Substitutions in a minibinder against a Desulfatiglans receiver domain protein

The target was a putative response regulator receiver domain protein from Desulfatiglans.

Target sequence: MGEHPSVKVLIVEKSAEISQTLKSILEKRGFDISMEPGAEKGLQLLKEGGVALAFAGSTEEGIPTLELMRKIVMQSPMTSLILISELGNEELHEKAEGYGILGNIRPQAPTDGLDELIDTFDNIHKTLRTRK

Starting binder sequence: HNPSKKEILERLLSGLQKIVADYISIKEEKLPELSKKDGLSAVKKLRKEIKQIKHFAQRYFFAIRQLIEEGEYDEALEYLEELFEFIDILLENQ

A model of the two together, with the target as the first chain:
């Protein structure tokens, strides 16, 4: 885990409780956080570029999380992606694994497993941003 | 027969898929020996590295394949170039 000033993270999640919990942890790690409860605005921010990591959960529009996942990957494949969903491991393997997401966190326990996922992101992002 | 833009992009994508698959296979071949010599912590670290490489490449493979199918060749090429850059970094760090 390293310092990441100005590394942009986008949280697309309608639950303010979940978004604020994630934001608090990510800010302590030095990330620059944007929170969007709506998918439309979240996707617009991704189109503008510069978002290195995104969380995709429930949205105001109510689109299925797997549909939001596909839209994010199409619009910004450079952006690492973590789902916020109740999907079980088998369903994630069947429906999400081929889209290259880093993993899933559960809405009821959003910090569970989060540090490991952020560490995975840090390894890829550090490699791509800094020359070895 | 001169290859179409679509055929060229498909060949480039297929080549990158093979390079990534070969790179991952080489790293996976080290897991049994690493487990014997350096234990669970070392294996977990290498598996994490493999996972992050797979995830990055898979996002690009999906997006590029979809853009080629949609006839959006300029955008597909842009993503291919980004994926090339990632692969160059991987190979440089071996």
């Amino acid at each position: 885990m390293g310092e990441h000033p100005s590394v942009k993270v986008l949280i697309v999640e309608k639950s303010a409780e979940i978004s604020q919990t994630l934001k608090s942890i990510l800010e302590k790690r030095g990330f620059d956080i944007s929170m969007e409860p709506g998918a439309e605005k979240g996707l617009q921010l991704l189109k503008e570029g510069g978002v290195a990591l995104a969380f995709a959960g429930s949205t105001e529009e109510g689109i299925p999380t797997l549909e939001l996942m596909r839209k994010i990957v199409m619009q910004s494949p450079m952006t690492s992606l973590i789902l916020i969903s109740e999907l079980g491991n088998e369903e994630l393997h069947e429906k999400a694994e081929g889209y290259g997401i880093l993993g899933n966190i559960r809405p009821q326990a959003p910090t569970d497993g989060l540090d490991e996922l952020i560490d995975t992101f840090d390894n890829i992002h550090k490699t791509l941003r800094t020359r070895k | 027969h001169n290859p179409s833009k679509k055929e060229i992009l498909e060949r480039l994508l297929s080549g990158l898929q093979k390079i990534v698959a070969d790179y991952i296979s080489i790293k996976e071949e080290k897991l049994p020996e690493l487990s014997k010599k350096d234990g669970l912590s070392a294996v977990k670290k290498l598996r994490k590295e493999i996972k992050q490489i797979k995830h990055f490449a898979q996002r690009y493979f999906f997006a590029i394949r979809q853009l080629i199918e949609e006839g959006e060749y300029d955008e597909a090429l842009e993503y291919l170039e980004e994926l090339f850059e990632f692969i160059d970094i991987l190979l440089e760090n071996q």

All structures and binding outcomes described here were computed predictions, not measurements.

The first step, Y60F in the binder's second helix, was predicted to be very harmful. The tyrosine had rested against target P77 and M78 and hydrogen-bonded to the M78 backbone, whereas the variant could not be placed reliably on the target. Phenylalanine lacks only the hydroxyl, so that group seemed to matter here, though how was less clear. The starting design remained the incumbent.

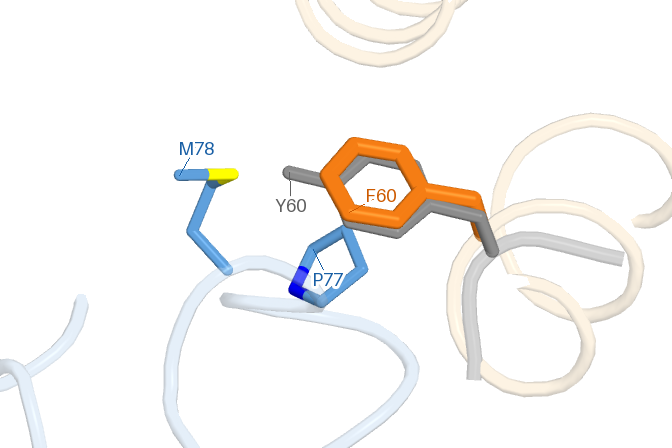
Y60F beside target P77 and M78, with the old side chain in gray, the new one in orange and target residues in blue. In every panel, a dashed line is a polar contact in that particular model; the text follows the consensus of the predictions, so the two can differ.

I89E, in the third helix, gave a predicted loss. The isoleucine had lain against target T127, and the glutamate met target R131 instead. Despite their opposite charges, no salt bridge appeared, and the new contact apparently did not make up for removing a hydrophobic side chain.

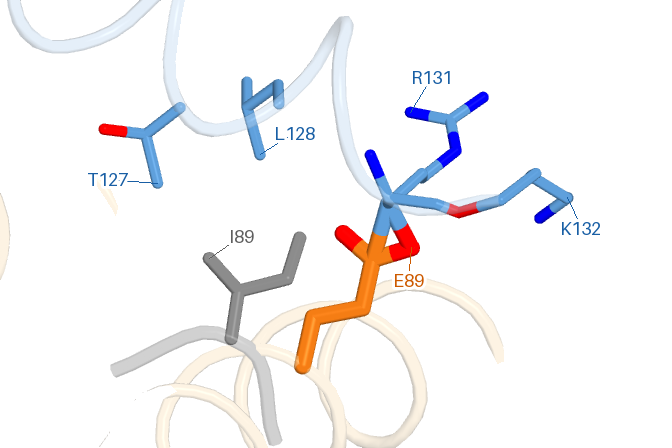
I89E with target T127, L128, R131 and K132.

I89T was also predicted to be harmful. Threonine kept the branching of isoleucine but was shorter and more polar, and it touched target L128 in place of T127. Both replacements had thus given up T127, suggesting that isoleucine's shape and nonpolar surface suited this spot.

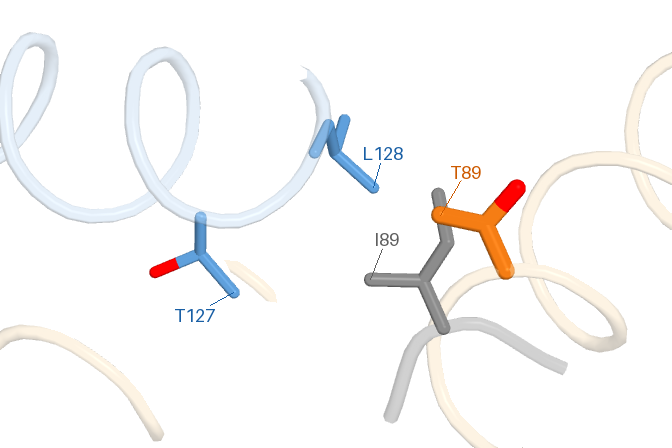
I89T with target T127 and L128.

With F56D came a large predicted loss. The ring, on the second helix, had leaned on target L128, and the aspartate variant had no dependable binding pose. A short, charged side chain was probably a poor partner for leucine and would be costly to bury there.

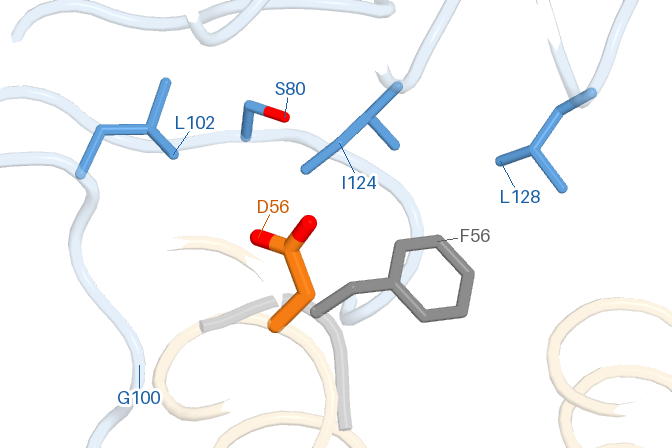
F56D laid onto the earlier design's pose, with target residues including G100, L102, I124 and L128.

Y60H was predicted to be severely harmful, leaving the binder's position uncertain. Histidine offered a ring and hydrogen-bonding groups, but with less reach than the tyrosine that had met target P77 and M78. Since neither it nor phenylalanine could stand in, the site seemed to want tyrosine's combination of length, ring and polar tip.

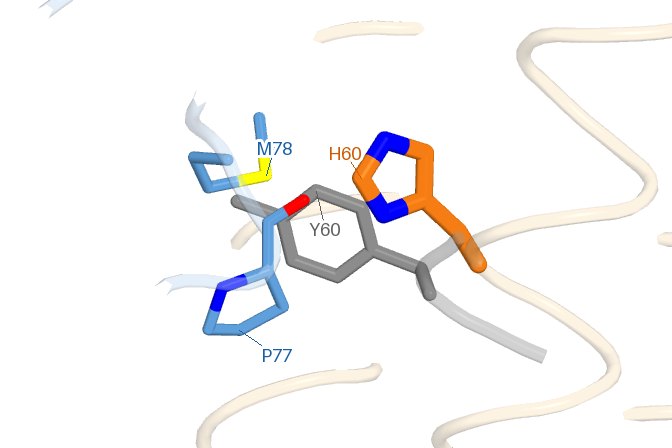
Y60H beside target P77 and M78.

The next step, Q58H/I89L, brought a large predicted loss. Binder Q58, on the second helix, had touched target G100, and I89 had touched target T127. The variant gave no trustworthy complex to compare. Even leucine, as hydrophobic as isoleucine, might have fitted badly, but its effect could not be separated from that of the histidine.

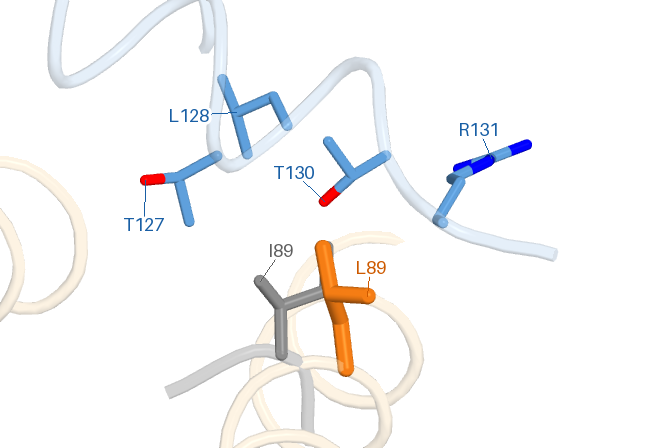
I89L with target T127, L128, T130 and R131.

Q58V/I89Y was likewise predicted to be very harmful, with no convincing placement of the binder. Valine removed the flexible amide beside target G100 and is less favorable in a helix, while tyrosine added bulk near target T127. Either could have been responsible.

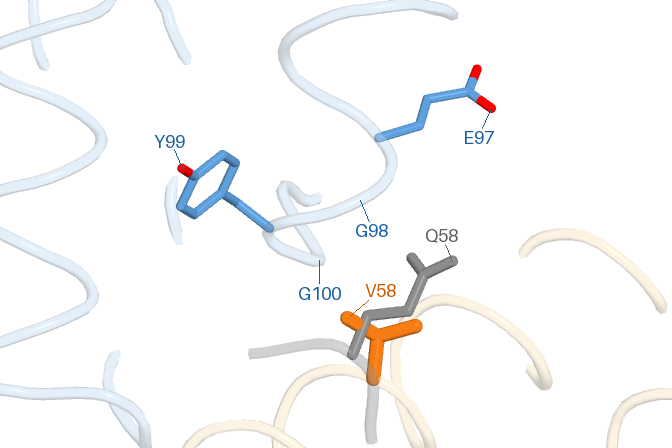
Q58V with target E97, G98, Y99 and G100.

For Q52H/Q58R, the prediction was again a large loss. These glutamines of the second helix had contacted target I124 and G100, respectively, and without them the docking became unreliable. Every pair that replaced binder Q58 had fared badly, which argued for keeping it, although none isolated its contribution.

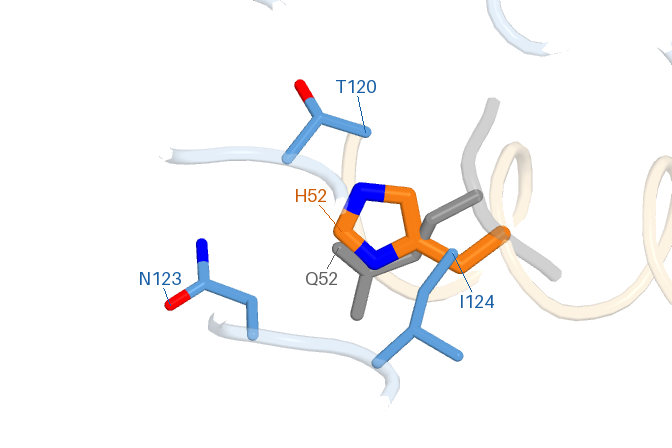
Q52H with target T120, N123 and I124.

F62Y/Y79V was predicted to do great harm. Binder F62, on the second helix, had sat against target V73, M74 and Y99. Binder Y79, on the third, had covered target P77 and hydrogen-bonded to the backbone of M74 and Q75. No credible pose remained. Valine could not supply those hydrogen bonds, making it the likelier cause than the added hydroxyl at 62. The starting design was still the incumbent.

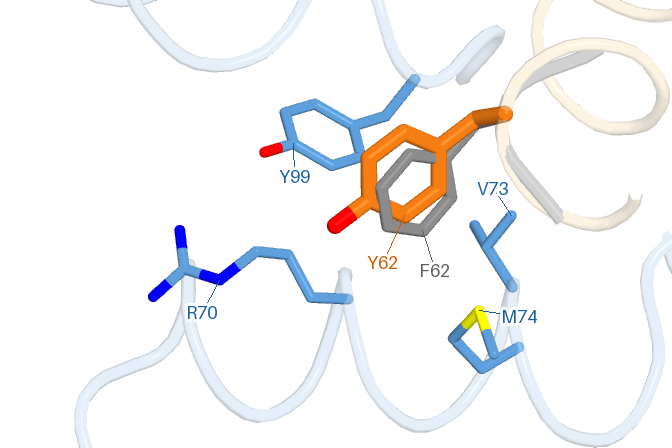
F62Y laid onto the earlier design's pose, with target R70, V73, M74 and Y99.

L67H, in the second helix, was predicted to be helpful and became the incumbent. Leucine had simply touched target M74, whereas histidine kept that contact and added a hydrogen bond to its backbone. Meanwhile, binder Y79 lost its own bond to M74, and binder Q58 gained contact with target G98. Backbone carbonyls near the end of a helix often lack partners, so a side chain able to both pack and donate a hydrogen bond plausibly suited this site.

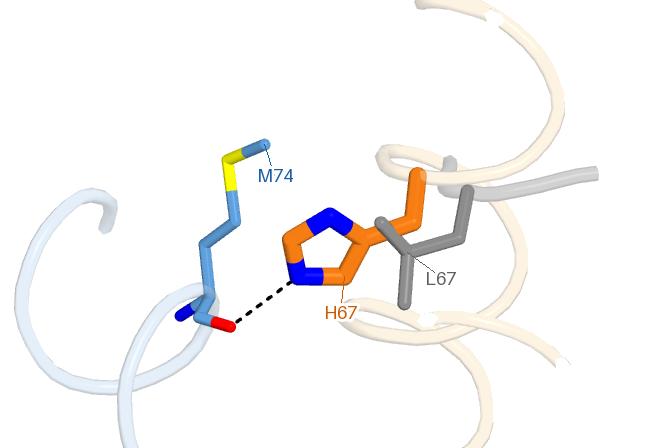
L67H beside target M74.

On this new background, Q52H/F56M produced a predicted loss. Histidine met target T120 and I124 just as the glutamine had, and methionine kept the contact with target L128. Elsewhere, binder Y60 lost its hydrogen bond to target M78. A flexible methionine may have fitted less snugly than the ring, but the contacts did not clearly explain the result.

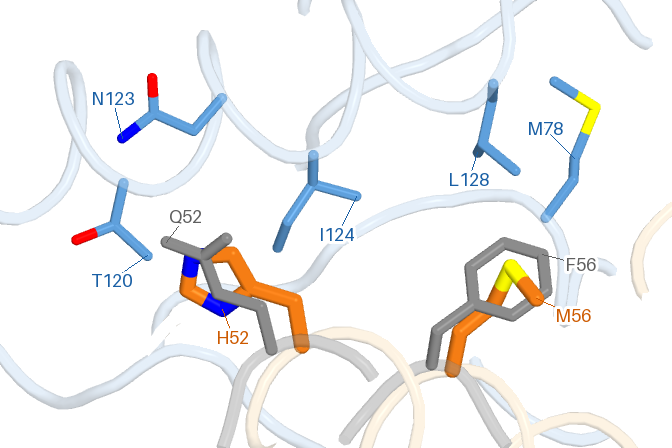
Q52H/F56M with target M78, T120, N123, I124 and L128.

Q66E/F86A/N93Y was predicted to be harmless but no real help, and the incumbent stayed. Glutamate preserved the contact with target M74. On the third helix, alanine gave up the phenylalanine's contact with target L128, which binder L90 now touched, and Y93 lay against target R131 where asparagine had only grazed T127. The bond from binder Y60 to target M78 was lost again. Gains and losses may have canceled, so this did not show that F86 was dispensable.

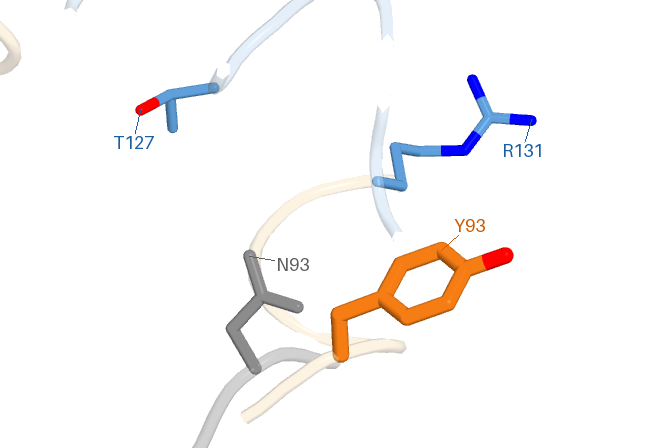
N93Y with target T127 and R131.

K48Y/K51L/L90V yielded a predicted gain, and all three substitutions were carried forward. On the second helix, Y48 extended the lysine's contact with target T120 to N123, and L51 reached target I124, where lysine had made no lasting contact. Binder position 90 stayed clear of the target before and after. Binder Q52 exchanged target T120 for L128, and binder Q58 gained contact and a backbone hydrogen bond with target G100.

Better nonpolar coverage of the target helix around I124 was a reasonable explanation, though no single substitution could take the credit. The gain came despite losing the bond from binder Y60 to target M78, so that bond alone was unlikely to explain the earlier need for tyrosine.

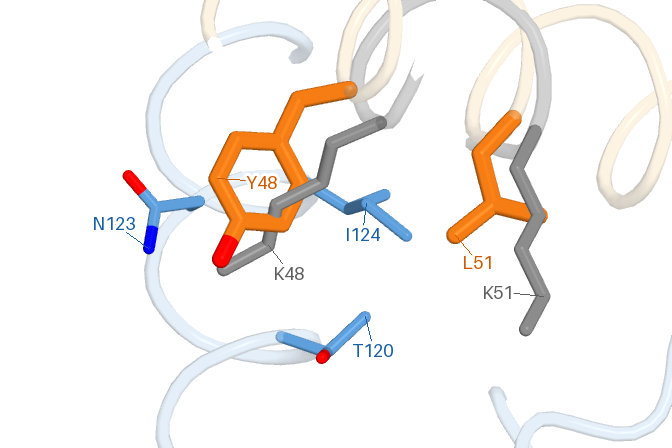
K48Y/K51L with target T120, N123 and I124, the old binder laid onto the new pose.

Y48H/H55S/E70R was predicted to be harmful. H48 hydrogen-bonded to target N123 but lacked the tyrosine's packing with T120 and N123. Further along the second helix, S55 kept the contact with target G100 and added a bond to its backbone, while the binder's new R70 touched target M74 as glutamate had. Binder R59 gained target S80, but L51 lost target I124, and Q52 lost both its bond to the I124 backbone and its contact with L128. The new hydrogen bonds apparently did not compensate for the contacts surrendered.

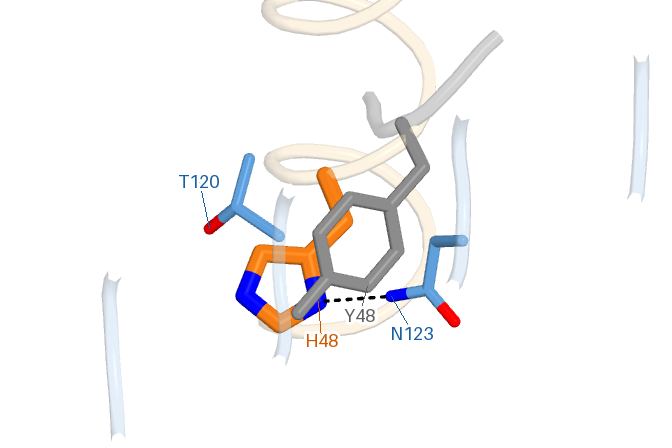
Y48H with target T120 and N123.

The single substitution L51V led to a predicted loss. Valine no longer held the contact with target I124, and neighboring binder Q52 again lost its bond to the I124 backbone and its contact with target L128. Lysine had also missed I124, so the position seemed to need both hydrophobic character and leucine's reach.

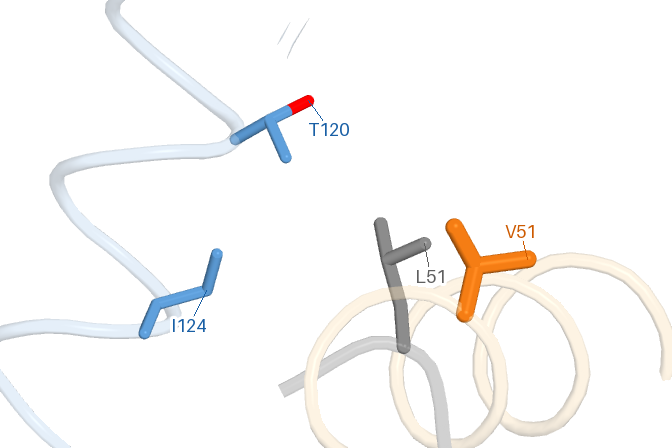
L51V with target T120 and I124.

Q52G/F62Y was predicted to be helpful and replaced the incumbent. The glutamine had contacted target I124, T127 and L128 and bonded to the I124 backbone, whereas glycine only brushed I124 and L128. Y62 met the same target residues as the phenylalanine: R70, V73, M74 and Y99. The contacts therefore did not explain the gain, and either substitution could have supplied it. Tyrosine was evidently acceptable at 62 here, which strengthened the suspicion that Y79V had caused the earlier loss.

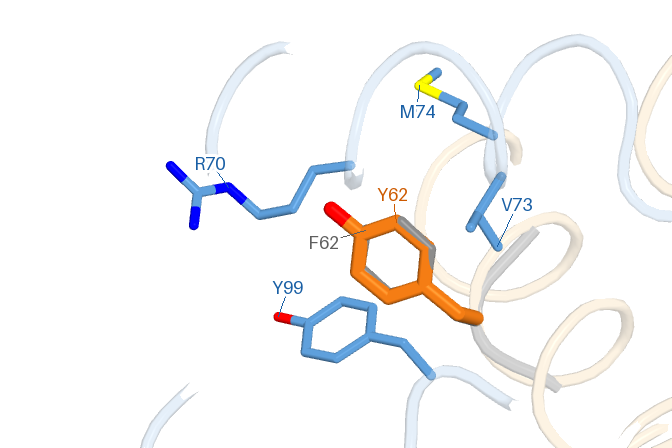
F62Y with target R70, V73, M74 and Y99.

A63Y/E72Q/Y79L carried a large predicted loss, with no reliable docking. Binder A63 had nestled against target M74 and P77, where a tyrosine might not have had room. Binder E72, in a loop, had been only marginally near target M74. Leucine at 79 removed the ring that met target P77 and the hydroxyl available to the Q75 backbone. Both variants lacking binder Y79 had now fared very badly, though always alongside other substitutions.

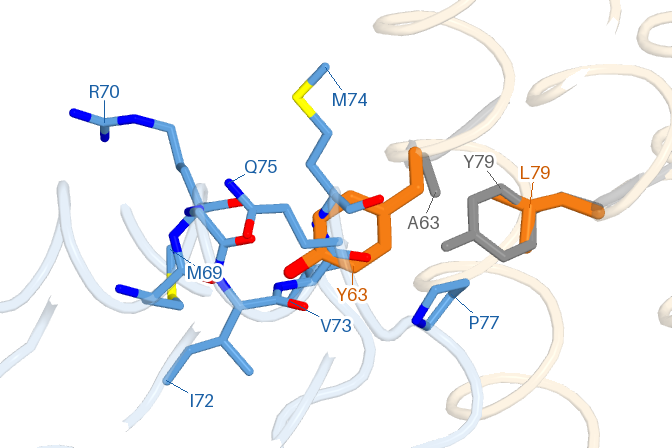
A63Y and Y79L laid onto the earlier design's pose, with target residues including V73, M74, Q75 and P77.

The best design overall was thus the incumbent carrying K48Y/K51L/Q52G/F62Y/L67H/L90V. It had a confidently modelled interface and represented a large predicted gain over the start.

Final binder sequence: HNPSKKEILERLLSGLQKIVADYISIKEEKLPELSKKDGLSAVKKLRYEILGIKHFAQRYFYAIRQHIEEGEYDEALEYLEELFEFIDIVLENQ

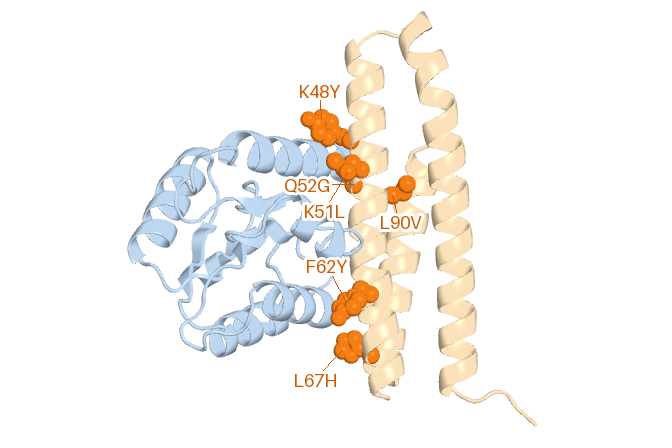
The whole final complex, with the target in pale blue, the binder in pale orange and side chains that differ from the start as orange spheres.

The predictions favored a binder that combined packing with hydrogen bonds to the target's backbone, chiefly from its second helix. Around target V73, M74 and P77, that meant tyrosine at binder 60, an aromatic ring at 62, probably a small residue at 63, and histidine over leucine at 67, with Y79 reaching the target Q75 backbone from the third helix. Binder R59 bonded to the backbone of target P77, T79 and G100 and looked central, although it was never varied. Binder Q58 and H55 lay beside it against target G100.

Along the target helix from T120 to L128, the predictions favored nonpolar coverage: leucine at binder 51 against I124 and, less certainly, tyrosine at 48, with F86 meeting L128. Binder 52 could be as small as glycine. At the edge, binder E49 formed a salt bridge with target R131 and N93 bonded to its backbone, while binder K27 left an untested like charge nearby.

The predictions argued against replacing binder Y60, shortening L51, putting aspartate at 56, or putting glutamate or threonine at 89, even though F56 and I89 were not among the final design's contacts. Replacing binder Q58 or Y79 also looked risky, on the weaker evidence of combined substitutions.